# Side-chain replacements in a nanobody against a bacterial FHA domain-containing protein

The target was a bacterial FHA domain-containing protein.

Target sequence: MAICQCAVCSRYYDDTRFAVCPYCNAQGNAMADEMKTEAYGDAVRSEEKTIGLYFQEQDFDPVTGWLVCVSGTVRGRSFELHMNRNFIGRDRMMDIAITDDPRLCRQKHLSVTYDRRSDHFYIKNENGSVFVNNSPVQKAMELKENDTIRFGSGCYVFVPYCKQERGWQADENR

Starting nanobody, numbered sequentially along the chain: QVQLQESGGGLVQPGGSLRLSCAASGTTGRLIEMGWYRQAPGKERELVASILVDVFTDYAESVEGRFTISRDNVKNTLYLQMNSLKPEDTAMYYCRDENSDSWGQGTQVTVSS

Here is the predicted structure of the unmutated complex.
Amino acid sequence: MAICQCAVCSRYYDDTRFAVCPYCNAQGNAMADEMKTEAYGDAVRSEEKTIGLYFQEQDFDPVTGWLVCVSGTVRGRSFELHMNRNFIGRDRMMDIAITDDPRLCRQKHLSVTYDRRSDHFYIKNENGSVFVNNSPVQKAMELKENDTIRFGSGCYVFVPYCKQERGWQADENR
Amino acid sequence: QVQLQESGGGLVQPGGSLRLSCAASGTTGRLIEMGWYRQAPGKERELVASILVDVFTDYAESVEGRFTISRDNVKNTLYLQMNSLKPEDTAMYYCRDENSDSWGQGTQVTVSS
């Protein structure tokens, strides 16, 4: 059972039972119009293994930190956090897809955002419940090194790579 | 305690533009997430746009492509640029600091011929 908030009507439903919000139906899948990666058309989101020389400066997307699963279904796995917003969910199209966690919302259960200007990380409960250090997250809040985060069936520890004197500022464009 | 003061509302013709401002005071740190809400007569207050720090934005479907939320960290001011205004955008507009749950007093936007 994954209790999730509908992005349209704000009501809660079990998204393991319903493919779309049962209260507003056809409006629950507004994700069909996300920006198409084929705007450039070539190897944009295809196999990056074809030739690494296809990467441009704007393709630089380094790791900024990790969520390390310390209990639950995926215990022992780590998940990379990249620049800007990282959406986490069960769906394979999420920035961090944890497809085998049945308590995780399909779409945007939560987000972790690295802001390169402040060199800080922020966590926000989007469609699902999130706890940081045993307190529920109700609005965006700053993550601190070694914070414990509970969402879905798992518990995670936040480990930043980017902190005050360590980061990617020499290679950053923005 | 964070204090918020909106300005920039007014009467405008359909298709026109307005820029709302929200000055924040009473804080020594960076506000994490802020938003613009609106309430039309007889309706519930609804989120129009939000911004996390100063670049990560979300918009209500009804205003996407027409409204732009932005923030000036030096002036500690939140903005809402409203273009292509429609009569259904008529409402009292409120600025909110999401983390302190602080609201401004509101500024009226009226779109009519």
């Amino acid at each position: 059972m994954a209790i999730c908030q509908c992005a349209v009507c704000s009501r809660y439903y079990d998204d393991t039972r319903f493919a779309v919000c049962p209260y507003c139906n056809a409006q629950g899948n507004a994700m069909a119009d996300e920006m198409k990666t084929e705007a450039y058309g070539d190897a944009v989101r295809s196999e990056e293994k074809t030739i690494g020389l296809y990467f441009q400066e704007q393709d630089f997307d380094p790791v900024t930190g990790w969520l390390v699963c310390v209990s639950g279904t995926v215990r022992g796995r780590s998940f990379e956090l990249h620049m800007n917003r990282n959406f986490i969910g069960r769906d394979r199209m999420m920035d961090i897809a944890i497809t085998d966690d049945p308590r995780l919302c399909r779409q945007k259960h939560l987000s972790v955002t690295y802001d390169r200007r402040s060199d800080h990380f922020y966590i926000k409960n989007e469609n699902g419940s999130v706890f940081v250090n045993n307190s529920p997250v109700q609005k965006a809040m700053e993550l601190k090194e070694n914070d414990t985060i509970r969402f879905g069936s798992g518990c995670y520890v936040f480990v930043p790579y980017c902190k005050q004197e360590r980061g990617w500022q020499a290679d950053e464009n923005r | 305690q964070v204090q918020l003061q909106e300005s920039g509302g007014g009467l405008v013709q359909p298709g026109g533009s307005l820029r709302l401002s929200c000055a924040a005071s009473g804080t020594t740190g960076r506000l994490i997430e802020m938003g613009w809400y609106r309430q039309a007569p007889g309706k519930e207050r609804e989120l129009v746009a939000s911004i996390l720090v100063d670049v990560f934005t979300d918009y209500a479907e009804s205003v996407e492509g027409r409204f732009t939320i932005s923030r000036d960290n030096v002036k500690n001011t939140l903005y809402l640029q409203m273009n292509s205004l429609k009569p259904e955008d008529t409402a009292m507009y409120y600025c909110r600091d999401e983390n302190s749950d602080s609201w401004g007093q509101g500024t009226q936007v009226t779109v009519s011929s």

Every structure and binding effect described here was predicted by computation, not measured.

## Trial 1: D58→E

D58, in the nanobody's CDR2, formed a salt bridge with target R85. The D58→E variant showed poorer predicted binding and was dropped. It had no reliable pose. The charge was unchanged, so the extra methylene may have spoiled the geometry of the pairing.

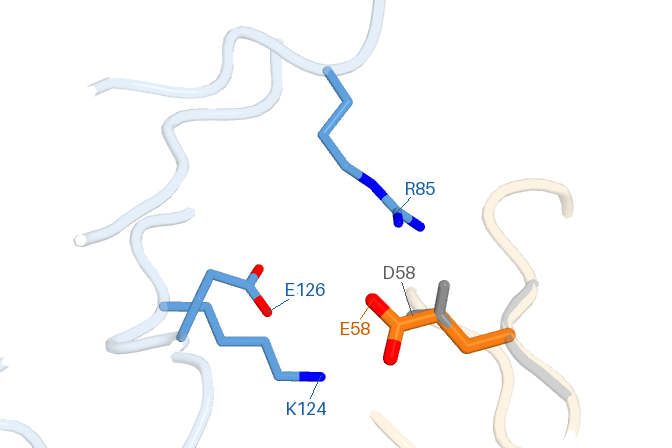
D58→E laid onto the earlier design's pose near target R85, K124 and E126, with the old side chain gray, the new one orange and target residues blue. Only one of the repeated predictions is pictured each time, with dashes for its possible hydrogen bonds; the text counts only contacts that most of the models share.

## Trial 2: V53→G

V53, in CDR2, rested against target Y122. With V53→G, predicted binding was about the same, and the working design kept valine. Glycine only grazed target D115 and Y122. In a shifted pose, binder D54 lost its salt bridge to target R117 but gained a backbone hydrogen bond to D115, which may have offset some of the lost contact.

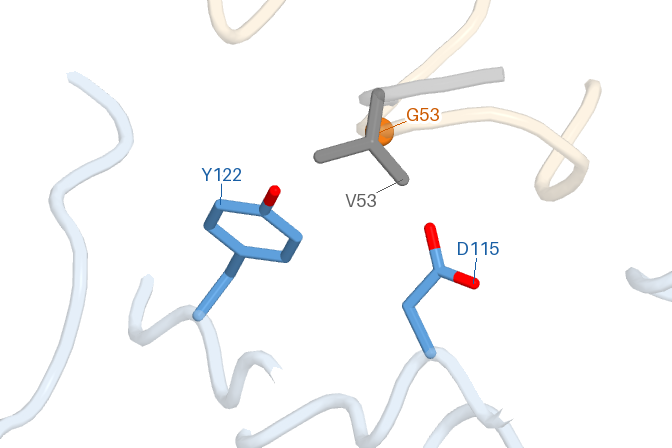
V53→G with target D115 and Y122, the old binder laid onto the new pose.

## Trial 3: E33→D

E33, in CDR1, formed a salt bridge with target K124 and lay against A140. According to the prediction, E33→D bound worse than the working design, so it was discarded. No dependable pose emerged. Aspartate was perhaps too short to reach the lysine.

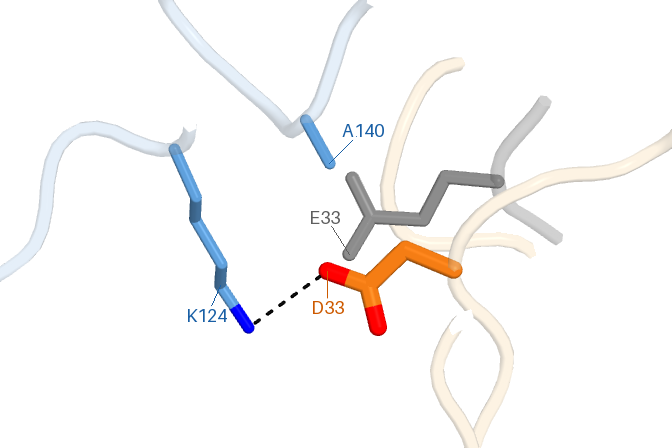
E33→D with target K124 and A140.

## Trial 4: T57→Q

T57, in CDR2, only brushed target R85. Carrying T57→Q, the modelled complex appeared less stable, and threonine stayed. The variant could not be placed with confidence, and so faint an original contact did not explain the loss.

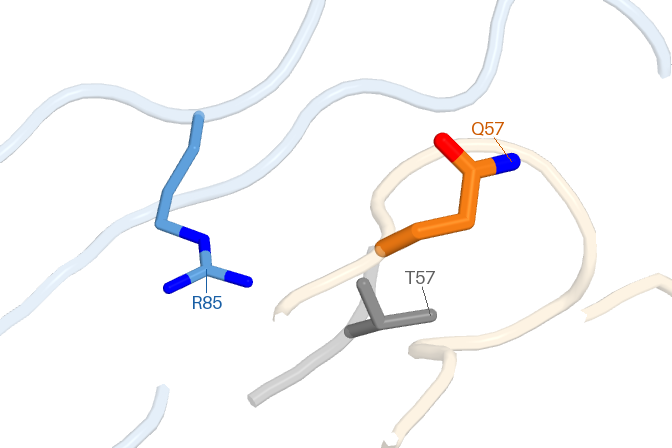
T57→Q with target R85.

## Trial 5: D54→M

D54, in CDR2, formed a salt bridge with target R117 but sat close to the like-charged D115. The D54→M variant showed better predicted binding and became the working design. Methionine made no lasting target contact. As the pose moved, binder F56 gained packing against target R85, and binder E98 lost its salt bridge to K139. A short acidic side chain beside D115 may have cost more than its salt bridge returned.

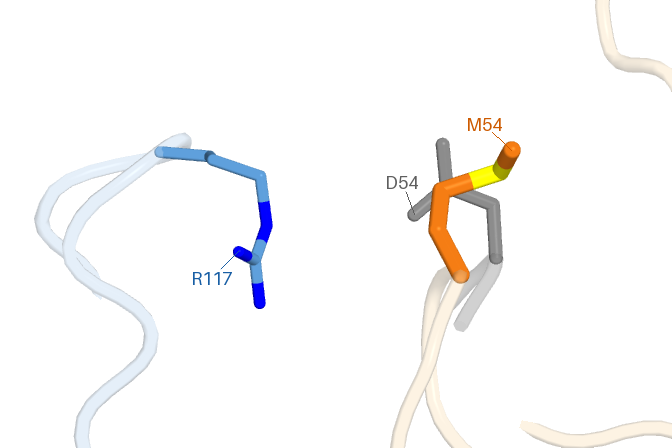
D54→M with target R117.

## Trial 6: V55→D

V55, in CDR2, leaned on target R117. With V55→D, predicted binding was far worse, and the replacement was rejected. There was no trustworthy pose. Although aspartate could in principle pair with arginine, it probably sacrificed nonpolar packing and brought negative charge near target D115.

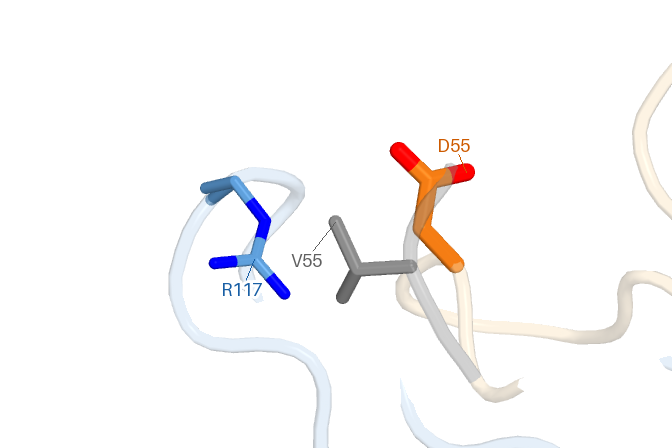
V55→D laid onto the earlier design's pose, with target R117.

## Trial 7: Y59→R

Y59, in CDR2, had no persistent contact with the target. According to the prediction, Y59→R bound much like the working design, which stayed as it was. Arginine found no stable partner either. The pose shifted, trading packing at binder F56 for packing at I32, L52 and M54, apparently an even exchange.

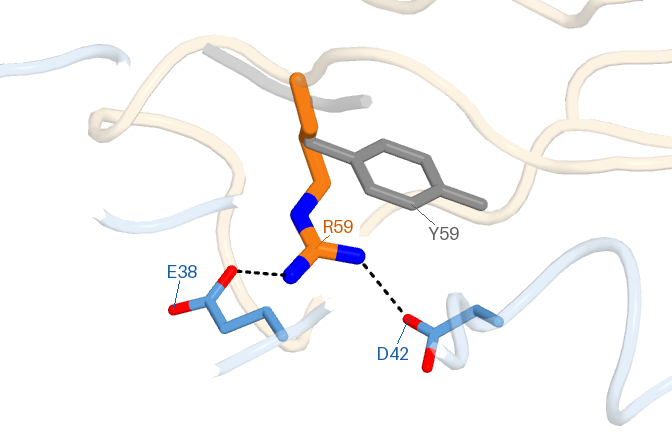
Y59→R with target E38 and D42, the old binder laid onto the new pose.

## Trial 8: F56→R

F56, in CDR2, packed against target N84, R85, T113 and D115. Carrying F56→R, the modelled complex appeared about as stable as before, and the replacement was not kept. In an altered pose, arginine formed a salt bridge with target E126, hydrogen-bonded to S111 and lay against R85 and F87. It also approached the positive charges of target R85 and K124, and that repulsion may have cancelled the gains.

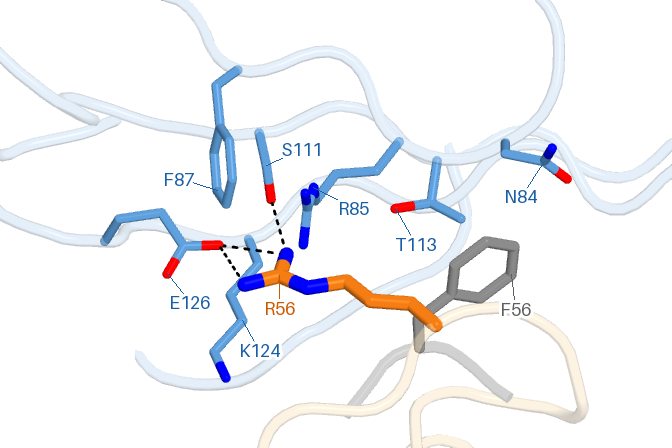
F56→R with target N84, R85, F87, S111, T113, K124 and E126.

## Trial 9: L52→P

L52, in CDR2, sat against target T113. The L52→P variant showed far poorer predicted binding and was set aside. No convincing pose was found. Proline restricts the backbone and lacks an amide hydrogen, so it may have distorted CDR2 as well as removing leucine's packing.

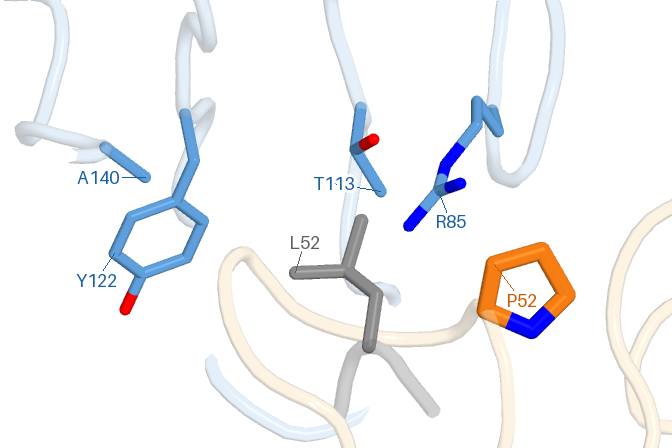
L52→P with target R85, T113, Y122 and A140.

## Trial 10: V53→L

Binder V53 lay against the ring of target Y122. With V53→L, predicted binding fell sharply, so valine remained. The pose became uncertain. Since glycine had been tolerated, the likely problem was too little room for a larger side chain.

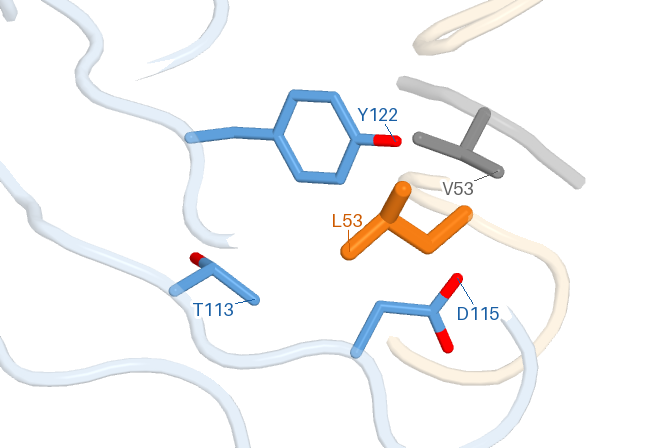
V53→L with target T113, D115 and Y122.

## Trial 11: Y59→Q

Binder Y59 still had no steady partner on the target. According to the prediction, Y59→Q bound about as well as the working design, and it was not adopted. Glutamine also stayed unengaged, while a shifted pose moved packing from binder F56 to L52, M54 and V55. The side chain at 59 seemed to matter little.

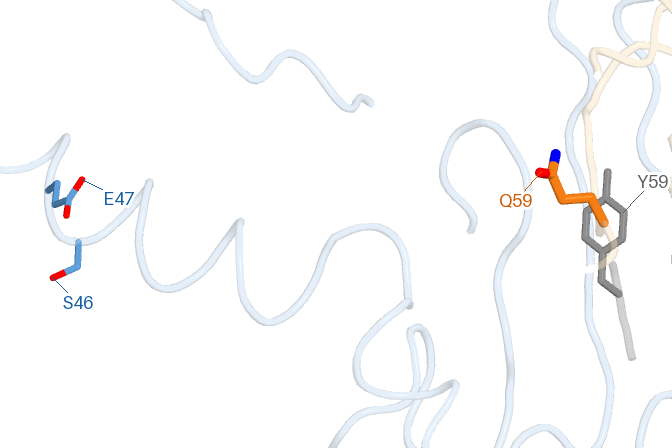
Y59→Q with target S46 and E47.

## Trial 12: I32→P

I32, in CDR1, nestled against target Y122 and A140. Carrying I32→P, the modelled complex appeared much less stable, and isoleucine was retained. The variant had no well-defined pose. Proline plausibly removed hydrophobic contact and bent the loop that also held binder E33.

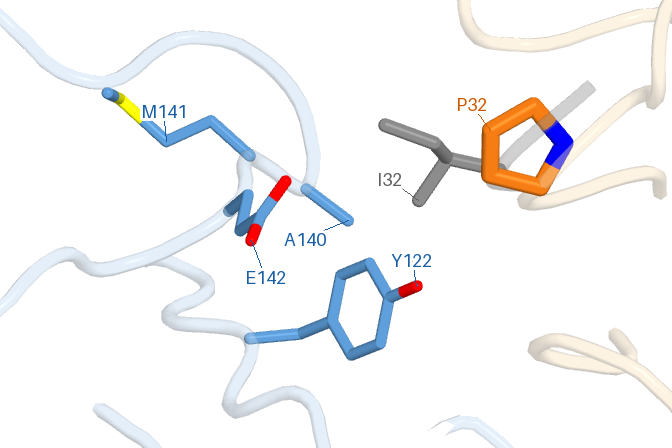
I32→P with target Y122, A140, M141 and E142.

## Trial 13: F56→T

The ring of binder F56 spanned target N84, R85, T113 and D115. The F56→T variant showed far better predicted binding and became the working design, now carrying M54 and T56. Threonine packed only against target R85. The pose shifted, with binder V55 settling onto target N84 and T113 and binder R30 hydrogen-bonding to Y122. A compact side chain may have let the loop seat better than either phenylalanine or arginine allowed.

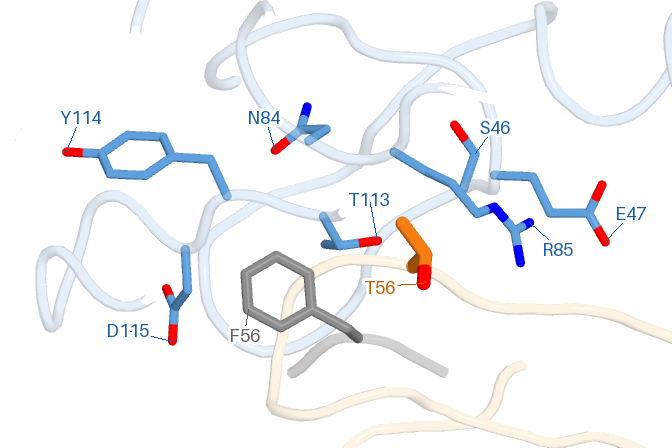
F56→T with target S46, E47, N84, R85, T113, Y114 and D115.

## Trial 14: D58→E

In the new working design, binder D58 still paired with target R85. With D58→E, predicted binding was worse, and aspartate stayed. Glutamate kept the salt bridge and packed against R85, but the pose moved. Binder V55 lost target N84 and T113, and binder R30 lost a hydrogen bond to H120. The longer side chain seemed to hold the pairing at its neighbours' expense.

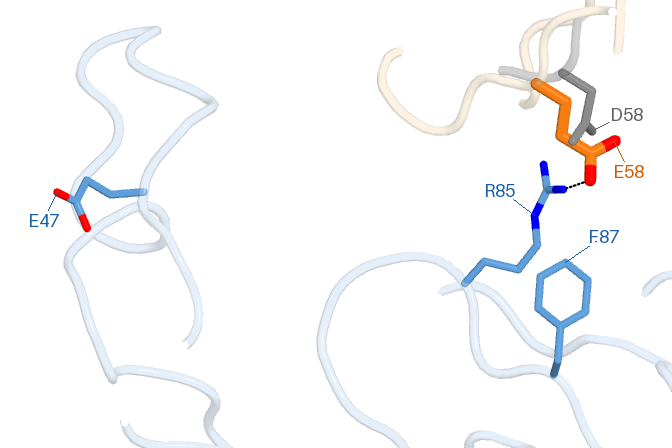
D58→E with target E47, R85 and F87.

## Trial 15: M54→E

Binder M54 by now rested on target R117. According to the prediction, M54→E bound better, and it joined T56 in the working design. Glutamate packed against R117 and formed a salt bridge with it. In the shifted pose, the backbones of binder E54 and V55 both hydrogen-bonded to target D115, while binder R30 lost its hydrogen bonds to H120 and Y122. The charge still lay near D115, but glutamate probably combined methionine's reach with the pairing that aspartate had offered.

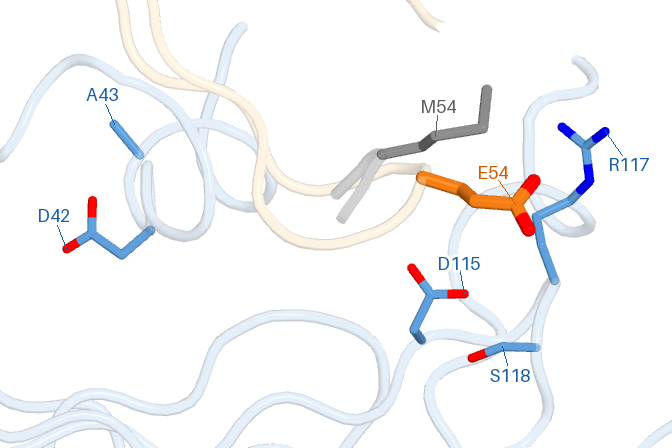
M54→E with target D42, A43, D115, R117 and S118.

## Trial 16: D58→E

With E54 in place, binder D58 retained its salt bridge to target R85. Carrying D58→E, the modelled complex again appeared less stable, and the replacement was dropped. The bridge survived and binder T56 gained contact with target T113, but the pose shifted and binder E98, in CDR3, lost its backbone hydrogen bond to K139. Across these backgrounds, aspartate's length appeared to set the better spacing.

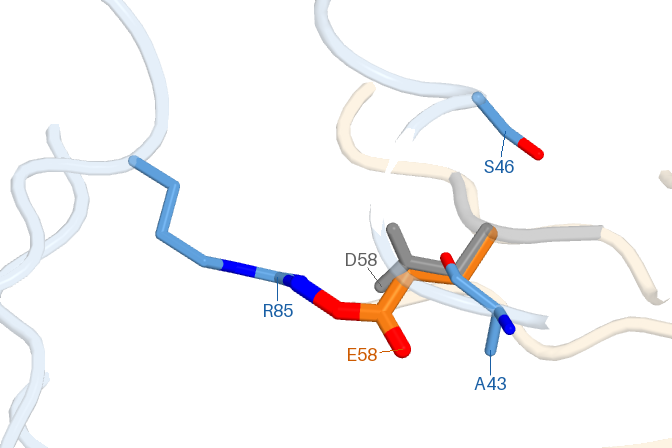
D58→E with target A43, S46 and R85, the old binder laid onto the new pose.

## Trial 17: T56→S

Binder T56 lay against target R85. The T56→S variant showed poorer predicted binding, so threonine was kept. Serine still touched R85, but binder E54 lost its packing on target R117 and its backbone hydrogen bond to D115. Small size alone was evidently insufficient, and threonine's branching methyl group may have steadied the loop.

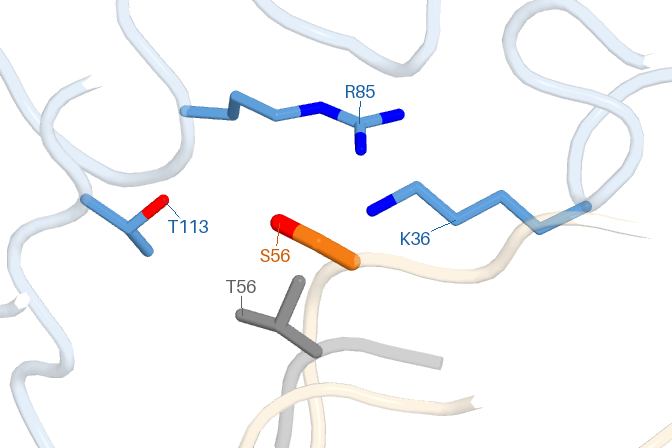
T56→S with target K36, R85 and T113.

## Trial 18: V53→Y

Binder V53 now packed against both target D115 and Y122. With V53→Y, predicted binding was far worse, and the working design stood. Tyrosine kept both contacts and added target S118, so the contacts alone did not explain the drop. As with leucine, crowding was a plausible cause.

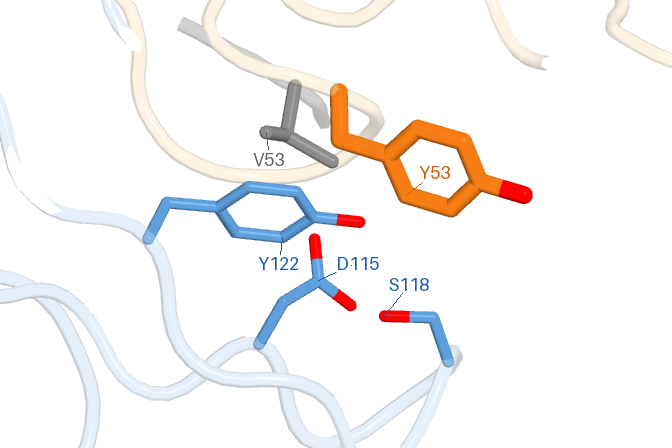
V53→Y with target D115, S118 and Y122.

## The final design

The best design came from trial 15 and differed from the start by D54→E + F56→T. It was predicted to bind far better than the starting nanobody, with moderate confidence in the modelled interface.

Final sequence: QVQLQESGGGLVQPGGSLRLSCAASGTTGRLIEMGWYRQAPGKERELVASILVEVTTDYAESVEGRFTISRDNVKNTLYLQMNSLKPEDTAMYYCRDENSDSWGQGTQVTVSS

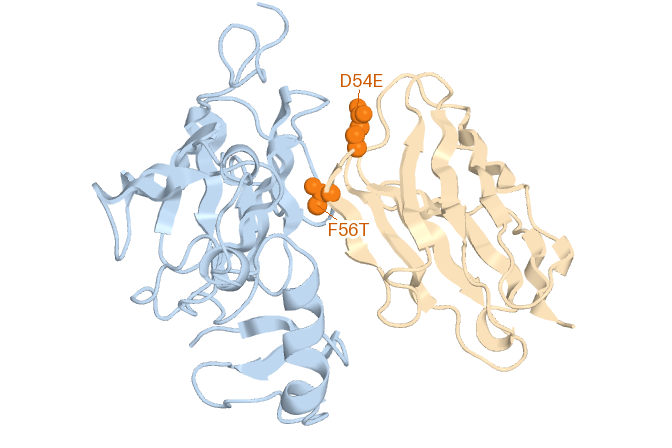
The whole final complex, with the target pale blue, the binder pale orange and the side chains that differ from the start as orange spheres.

## What the predictions favored

CDR2 carried much of the interface, against the target's strand residues R85, T113, D115 and Y122 and its loop residue R117. The predictions favored a compact, branched threonine at binder position 56, over phenylalanine, arginine or serine. They also favored acids of the appropriate length facing the target's basic residues: glutamate at 54 for R117, glutamate at 33 for K124, and the shorter aspartate at 58 for R85.

Nonpolar side chains suited binder position 32 against target Y122 and A140, position 52 against T113, and position 55 against D115 and R117. Position 53 needed to stay small, while 59 tolerated both replacements tried. In CDR3, binder E98 and D101 engaged target K139 and binder N99 hydrogen-bonded to the backbone of A140, though none of these was varied.

The predictions argued against proline at binder position 32 or 52, anything bulkier than valine at 53, aspartate at 55 and glutamine at 57. Added contacts did not reliably improve predicted binding, and side-chain size and reach appeared to matter more.